Designing a minibinder against a protein-tyrosine-phosphatase

The surface our binder covers is made mostly of loops. One stretch offers leucines, a valine, a histidine and a proline, and runs into the start of a helix. Another is rich in small residues: alanine, serine and glycine. The target is a protein-tyrosine-phosphatase from Actinomycetota, possibly a single domain of it, and the binder is a three-helix protein of 64 residues.

Target sequence: MTAAADTRPVVCFLCTGNAARSVMARAMFADRAPGYRAVGAGTLVLEGHPMSQRTRRALARYGIVDAGHRSSQFGADHASADLVIAMEPGHVAWVRRHHPGAAARTSTLPYLVDHLPVEGLLADRVAALDLATVEVQAWEEVVDPASGDQEVFDACAADLDRMVDGLIARLP

Starting binder sequence: MSKIEKLKKELEELVKEYLDYNDLNSPEVEKLYEERIKSMNEEQLKEFIAYFKEKVKIIHKQRR

Backbone model:
């Protein structure tokens, strides 16, 4: 017999490399929303990669330390998450192609901040969005800071800070 | 040198430059990348090369 299982809803933050955007979003969400289990993944990942110094510094401005982060390739465990939160339209398209069973639970962060219903069970609220088939628009992007300087990472973190709070306001 | 060996060498060079720019070029991280690249098939190599070529291109533009 194991100890009591973790029954919290699982949210997976998804970007390309699981090195910047999804790392910052996951860490901010985990810090602020302890009723959820937050995981991160990428669509094209060399697994086990630690967080870059620019990402670490950007998170530190919010009092967040996540030294144990190691990049993870989006796979079956992530596909089983209650909600998959992508950073751009291409990530949603990638999930639809490679993990179609997760498509109905996959959207972008900007879209969810605007559209996630605020009442009812999470699964019902997610189902109401018809995420497997909804047309994902170009505005639904968190710009990738990778290969930018520290200012680019800090700006990305500021966008994510606002959007993660907006998302959490919809997830009571 | 085989086609796959050339692709692996190209990816290793791109990743090394990317890791240096991001202050991640420790022996542990370098070993991790060596192990991952060693196991890649041609399709994976081409995808990663395309990705890291674009990231390194951005780095080069910033340094000029």
């Amino acid at each position: 017999m194991t100890a009591a299982a973790d029954t919290r809803p699982v949210v997976c933050f998804l970007c390309t490399g699981n090195a910047a955007r999804s790392v910052m979003a996951r860490a901010m969400f985990a810090d602020r929303a302890p009723g959820y289990r937050a995981v991160g993944a990428g669509t094209l990942v060399l697994e086990g990669h630690p967080m870059s110094q620019r990402t670490r510094r950007a998170l530190a401005r919010y009092g967040i330390v996540d030294a144990g982060h190691r990049s993870s390739q989006f796979g079956a465990d992530h596909a089983s998450a209650d909600l998959v939160i992508a950073m751009e339209p291409g990530h949603v398209a990638w999930v639809r192609r490679h993990h179609p069973g997760a498509a109905a639970r996959t959207s972008t962060l900007p879209y969810l901040v605007d559209h996630l219903p605020v009442e009812g069970l999470l699964a019902d609220r997610v189902a109401a969005l018809d995420l497997a088939t909804v047309e994902v628009q170009a505005w639904e992007e968190v710009v990738d800071p990778a290969s930018g300087d520290q200012e680019v990472f800090d700006a990305c973190a500021a966008d994510l800070d606002r959007m993660v709070d907006g998302l959490i306001a919809r997830l009571p | 040198m085989s086609k796959i060996e050339k692709l692996k060498k190209e990816l290793e060079e791109l990743v090394k430059e990317y890791l240096d720019y991001n202050d991640l070029n420790s022996p542990e991280v370098e070993k991790l990348y060596e192990e991952r690249i060693k196991s890649m098939n041609e399709e994976q190599l081409k995808e990663f090369i395309a990705y890291f070529k674009e990231k390194v291109k951005i780095i080069h533009k910033q340094r000029r």

Nothing here comes from a binding measurement; every structure and outcome is a prediction. Each design makes one or more swaps in the template, meaning the best binder so far, and is compared with it.

At the start, the binder's second helix and the loop before it lie along target residues 46 to 52. Its third helix runs from target L44, V45 and L46 to the loop at 144 to 147, while Y21 of its first helix sits between target R54 and S147.

The first design combines L24I, V29I, F48Y and I59L, and is predicted to stick to the target far worse than the template. In the template, binder L24 rests on target H49 and S52, V29 on target P50, F48 on target L44, V45 and L46, and I59 on target S147. The swaps look conservative, yet the variant has no reliable placement on the target. With four changes at once, we cannot single out a cause.

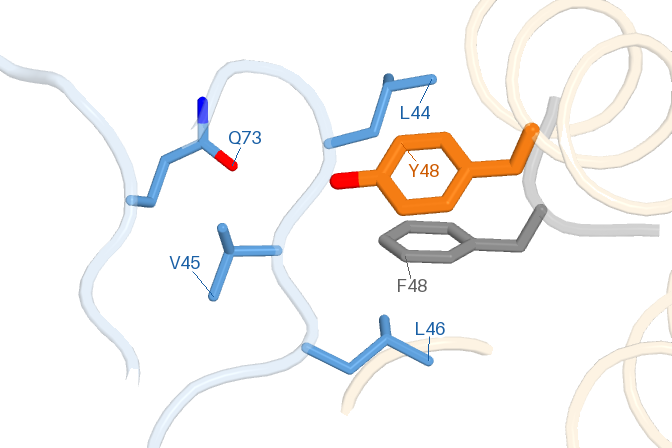
Binder swap F48Y beside target L44, V45 and L46, with the old side chain in gray, the new one in orange and target residues in blue. Only one of the repeated predictions is pictured each time, with dashes for its possible hydrogen bonds; the text goes by what most predictions agree on, which may be fewer bonds.

Under I58H, in the third helix, interaction with the target is expected to be disfavoured. Binder I58 lies against target S147, whereas with histidine the binding arrangement is uncertain. A polar ring may be a poor substitute for a branched hydrocarbon here, but we have no new contacts to check that against.

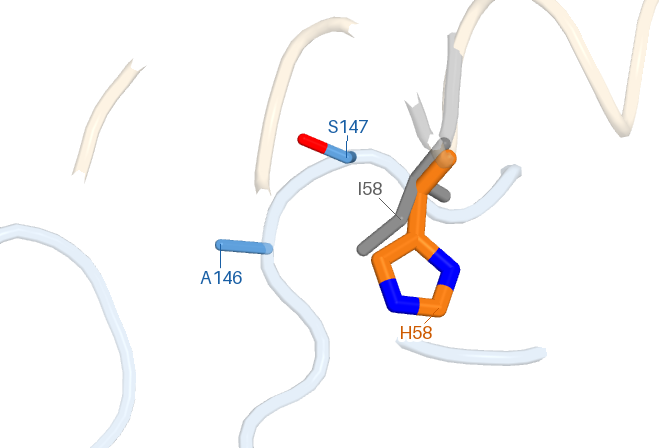
Binder swap I58H near target A146 and S147.

For N22R with L24V, the forecast is a much looser binder. Binder N22, at the end of the first helix, only grazes target S52, Q53 and R54, while L24 leans on target H49 and S52. No dependable model of the new complex emerges. Arginine could repel target R54, and valine could be too short for its neighbours, but these are guesses.

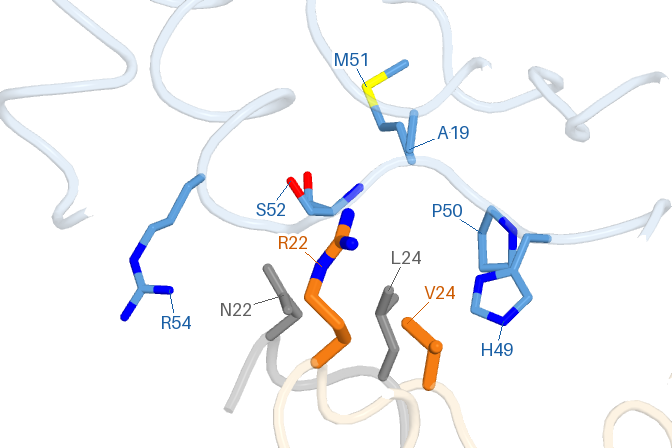
Binder swaps N22R and L24V near target H49, P50, S52 and R54.

The binder bearing L32W is predicted to hold the target less well than the template. In the second helix, L32 fits against target E47 and G48. With tryptophan, the binder's position is unresolved. Packing against a glycine means lying close to the backbone, so there may be little room for a double ring.

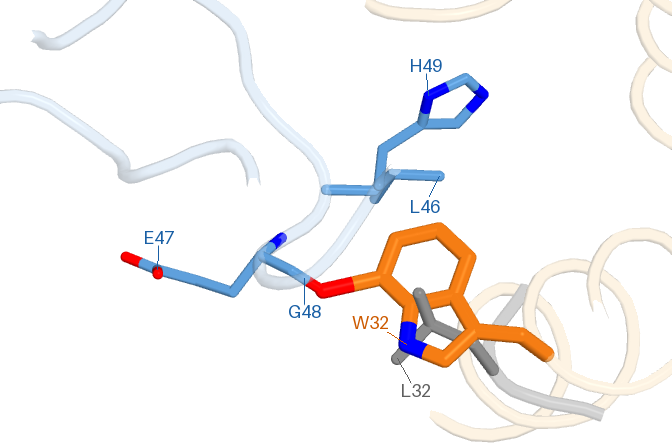
Binder swap L32W beside target residues L46 to H49.

With L24I alone, the computed interaction is essentially unaffected. Isoleucine touches target H49 and S52 just as leucine does, and binder Y21 picks up a contact with target G148. This loop position seems to tolerate a hydrocarbon of equal size, so L24I by itself does not account for the first design. We keep the starting template.

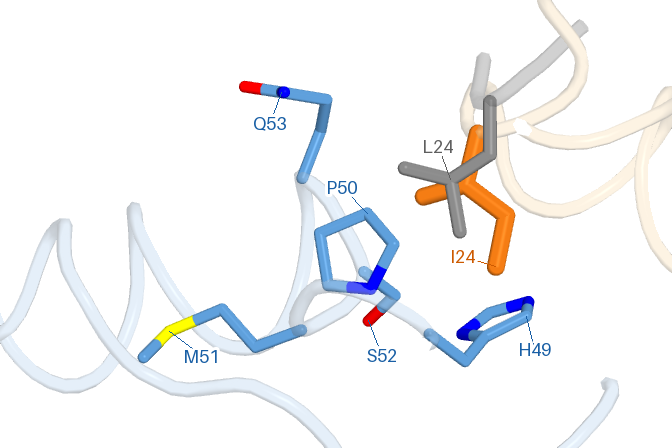
Binder swap L24I beside target H49, P50 and S52.

Pairing Y21W with K55N gives a binder that is likely tighter than the template. Binder W21 keeps the tyrosine's packing on target R54 and S147 and its main-chain hydrogen bond to R54. It also adds a hydrogen bond to the backbone of target S147, as the NH of an indole ring is well suited to do.

In the third helix, binder N55 gives up the lysine's salt bridge to target D144 and its contact with A146, and instead packs and hydrogen-bonds against S147. Either swap could supply the gain, and the pair evidently does without the salt bridge. Both enter the template.

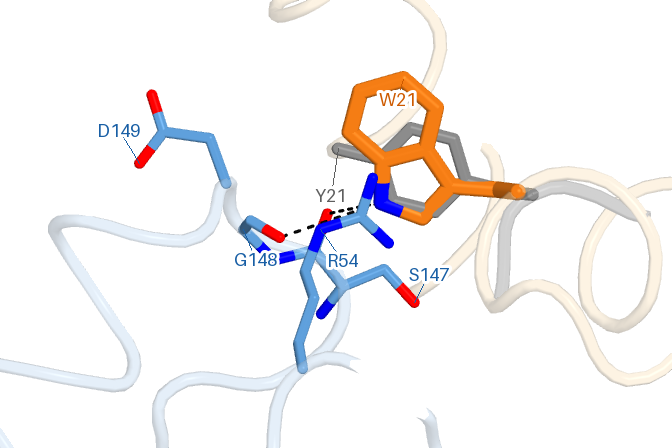
Binder swap Y21W among target R54, S147, G148 and D149.

With F48Y on its own, the binder is predicted to stick far worse than the template. Binder F48 covers target L44, V45 and L46, and with tyrosine the binder finds no convincing position. The only addition is a hydroxyl, which probably ends up crowded or stripped of water among those nonpolar side chains. This swap could be enough to explain the first design, although the template has since changed.

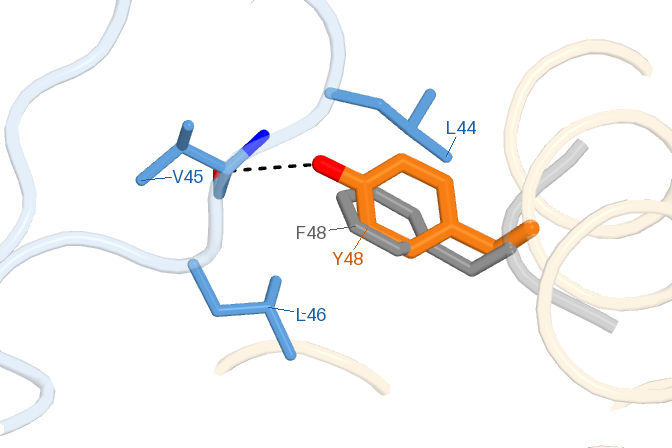
Binder swap F48Y against target L44, V45 and L46.

Under L19Y, in the first helix, the modelled interaction is favoured. The leucine has no consistent contact with the target, but tyrosine reaches target H49, packing against it and forming a hydrogen bond. Histidine suits a partner that offers both a flat ring and a polar group, which plausibly explains the gain.

The neighbours adjust too. Binder V15 now meets target L46, L32 moves from target G48 to H49, and N55 gains a main-chain hydrogen bond to target S147. Binder L24 loses target H49, and Y33 loses target L46. We carry Y19 forward.

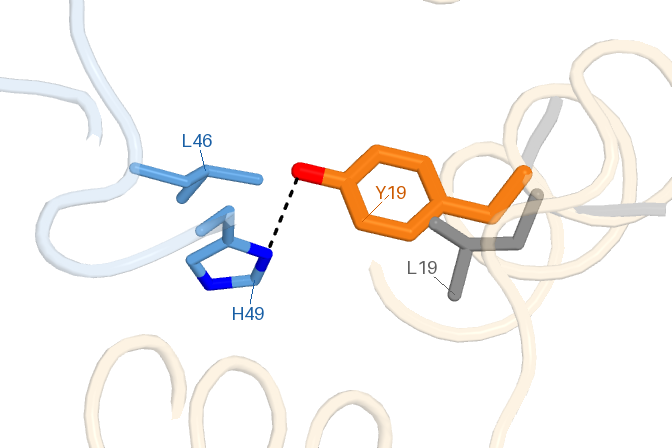
Binder swap L19Y beside target L46 and H49.

For L24Y with L32Y, the expected result is much looser binding. Binder L24, which now rests on target P50 and S52, becomes a tyrosine that also touches M51 and hydrogen-bonds to the backbone of P50 and S52. Binder Y32 keeps target H49 and adds packing and a backbone hydrogen bond at target E47. Meanwhile binder N22 trades target S52 for a hydrogen bond to R54, and V29 loses target P50.

These contacts do not explain so large a drop. Two bulky rings may strain the fit, and we should not assume that extra hydrogen bonds make a better design.

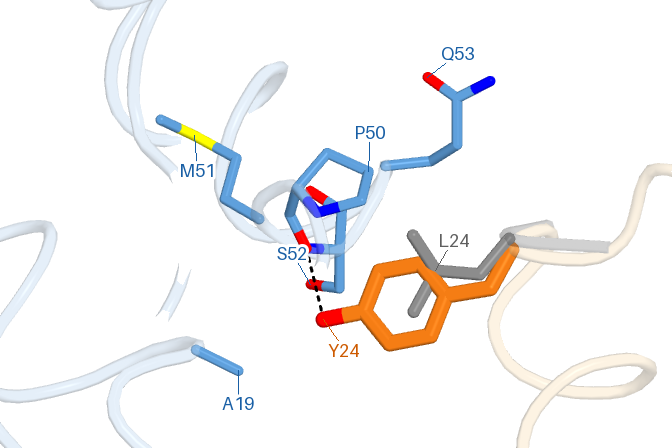
Binder swap L24Y beside target P50, M51 and S52.

The binder bearing N22H, E47R, Y51F and N55R is predicted to grip less well than the template. Binder H22 keeps target S52, reaches F153 and makes a backbone-to-backbone hydrogen bond with Q53. Binder R47 only brushes target L44, where the glutamate packs against it, and F51 preserves the tyrosine's contacts with target T16 and L44. Binder R55 restores the salt bridge to target D144 and the contact with A146, but loses the asparagine's side-chain hydrogen bond to S147. We cannot assign blame, only note that regaining the salt bridge does not rescue this combination.

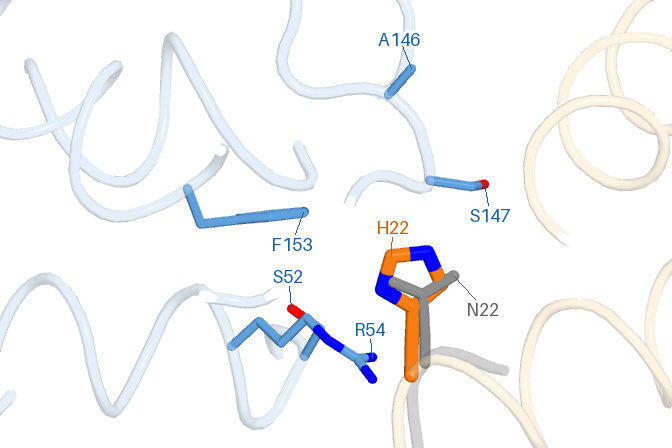
Binder swap N22H near target S52, R54 and F153.

Under V29T, R36D, F52Y and E54R together, interaction is computed to be favoured. Binder T29 keeps the valine's contact with target P50 and adds H49. Binder R36, by now scarcely touching target L46, becomes an aspartate that hydrogen-bonds to the backbone of target E47; a short carboxylate is a natural acceptor for a backbone NH. Binder Y52 rests on target L46 as the phenylalanine does, and binder position 54 has no lasting contact before or after.

Binder Y19 and Y33 also gain contact with target L46, while N22 leaves target S52. A closer fit along this loop may be the reason for the gain, though no one swap can claim it. All four join the template.

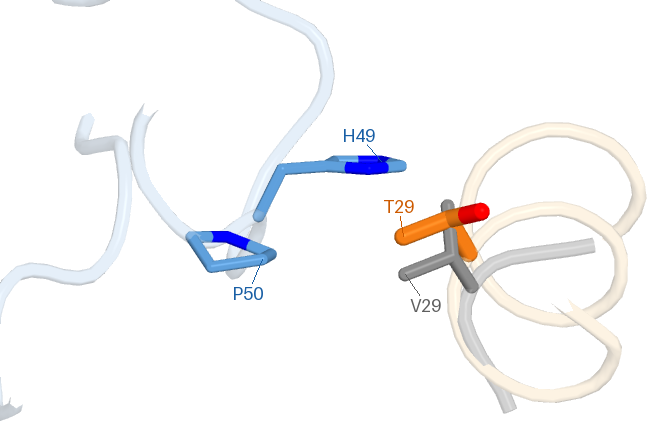
Binder swap V29T beside target H49 and P50.

With L24M, the binder is likely looser than the template. Leucine touches both target P50 and S52, but methionine keeps only S52. At target L46, binder D36 gains a contact and Y33 loses one. Since isoleucine was tolerated earlier, we can infer that a compact, branched side chain fills this spot better than a flexible, straight one.

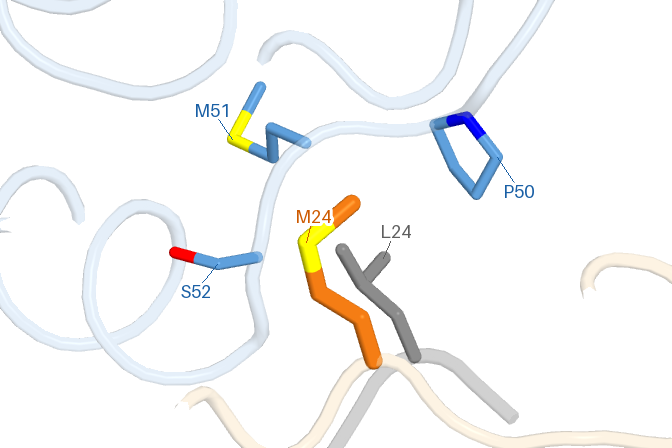
Binder swap L24M beside target P50, M51 and S52.

The binder bearing W21N is predicted to stick less well than the template. By this stage W21 packs on target S147 and G148 and hydrogen-bonds to the backbone of both. Asparagine loses all of this, retaining only the main-chain bond to target R54, and binder Y18 slips off target A146. A large ring seems necessary to span the gap. This supports tryptophan over asparagine, but does not isolate its advantage over the original tyrosine.

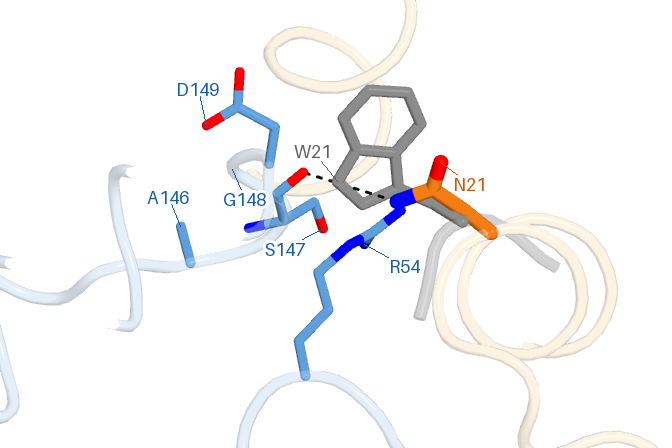
Binder swap W21N near target R54, S147 and G148.

Under N22K, D23N, L24M and Y52F, the modelled interaction is strongly disfavoured. Binder N22 now hydrogen-bonds to the backbone of target A146; lysine keeps that bond and adds contact with S52. Binder N23 hardly reaches target Q53, on which the aspartate rests, and M24 again misses target P50. Binder F52 stays on target L46, though Y33 loses it, and W21 gains contact with target R54. The drop exceeds that for L24M alone, so the other swaps probably add a cost that these small contact changes do not locate.

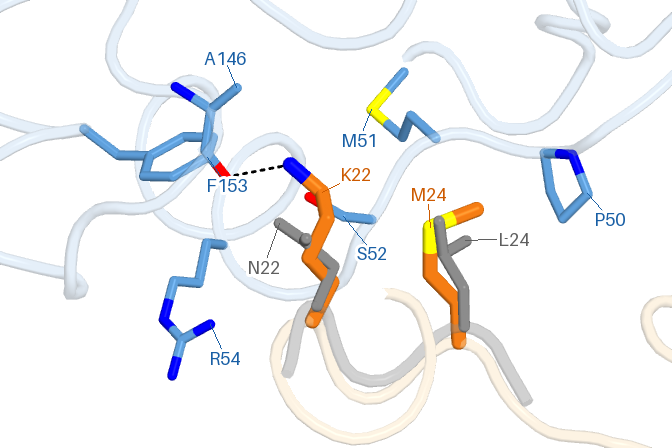
Binder swaps N22K and L24M near target P50, S52 and A146.

For K57R, predicted binding is on par with the template. Neither side chain at this third-helix position engages the target steadily, and the only change is that binder N22 touches target S52. Exchanging one positive charge for another away from the interface appears to matter little, and we keep lysine.

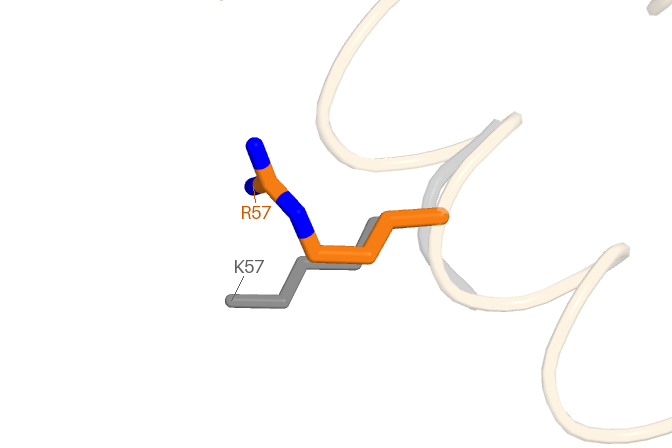
Binder swap K57R, with no target residue close enough to be drawn.

The binder bearing Y18V and N22Q is expected to hold on less well than the template. In the first helix, Y18 rests on target A146, which valine does not reach. Glutamine loses the asparagine's hydrogen bond to the A146 backbone and merely skims that residue and target S52, Q53, R54 and S147. Binder Y19 also loses target L46, while D36 gains it. Both swaps loosen contact with target A146, a plausible cause that we cannot divide between them.

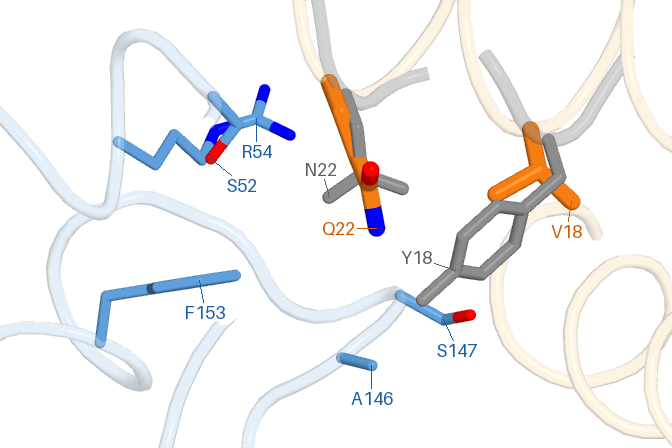
Binder swaps N22Q and Y18V near target S52, R54, A146 and S147.

Under N22Y with I58Y, interaction is predicted to be heavily disfavoured. Binder Y22 packs on target S52, R54, S147 and F153, and its hydrogen bond goes to the backbone of S147 instead of A146. Binder Y58 touches target S147, as isoleucine does. However, binder W21 loses its hydrogen bonds to target S147 and G148, and Y18 loses target A146. The added bulk seems to disrupt the existing hold on this loop, though either ring could be responsible.

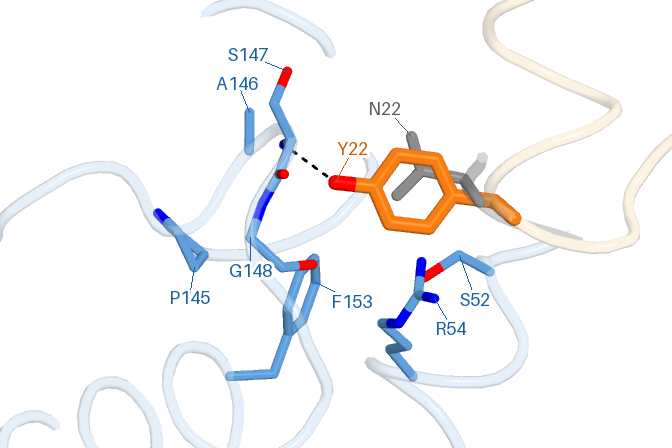
Binder swap N22Y among target S52, R54, A146, S147 and F153.

The best design overall is therefore the template carrying L19Y, Y21W, V29T, R36D, F52Y, E54R and K55N. It is predicted to bind far better than the starting binder, and its interface is modelled with confidence.

Final binder sequence: MSKIEKLKKELEELVKEYYDWNDLNSPETEKLYEEDIKSMNEEQLKEFIAYYKRNVKIIHKQRR

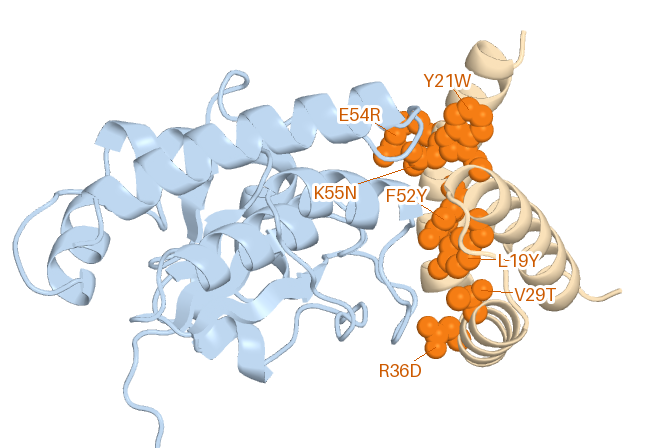
The whole final complex, with the target in pale blue, the binder in pale orange and side chains that differ from the start as orange spheres.

What does this target want from a binder? Over target L44, V45 and L46, the predictions favour phenylalanine at binder position 48, flanked by aromatic residues at 51 and 52. At target H49 they favour a tyrosine at binder 19 that both packs and hydrogen-bonds, supported by Y33 and L32. Target P50 and S52 suit a branched hydrocarbon such as leucine at binder 24. Binder T29 and D36 also line this stretch, though their support comes only as part of a group.

On target A146, S147 and G148, the predictions favour a large ring that can donate a hydrogen bond at binder 21. Around it, the best design has tyrosine at 18, asparagines at 22 and 55, and isoleucine at 58. Every design that replaces N22 fares worse, but always alongside other swaps.

The predictions argue against a hydroxyl on the ring at binder 48, tryptophan at 32, methionine at 24, histidine at 58 and shrinking 21 to asparagine. They also counsel caution with bulky residues that gain contacts of their own while displacing those of their neighbours.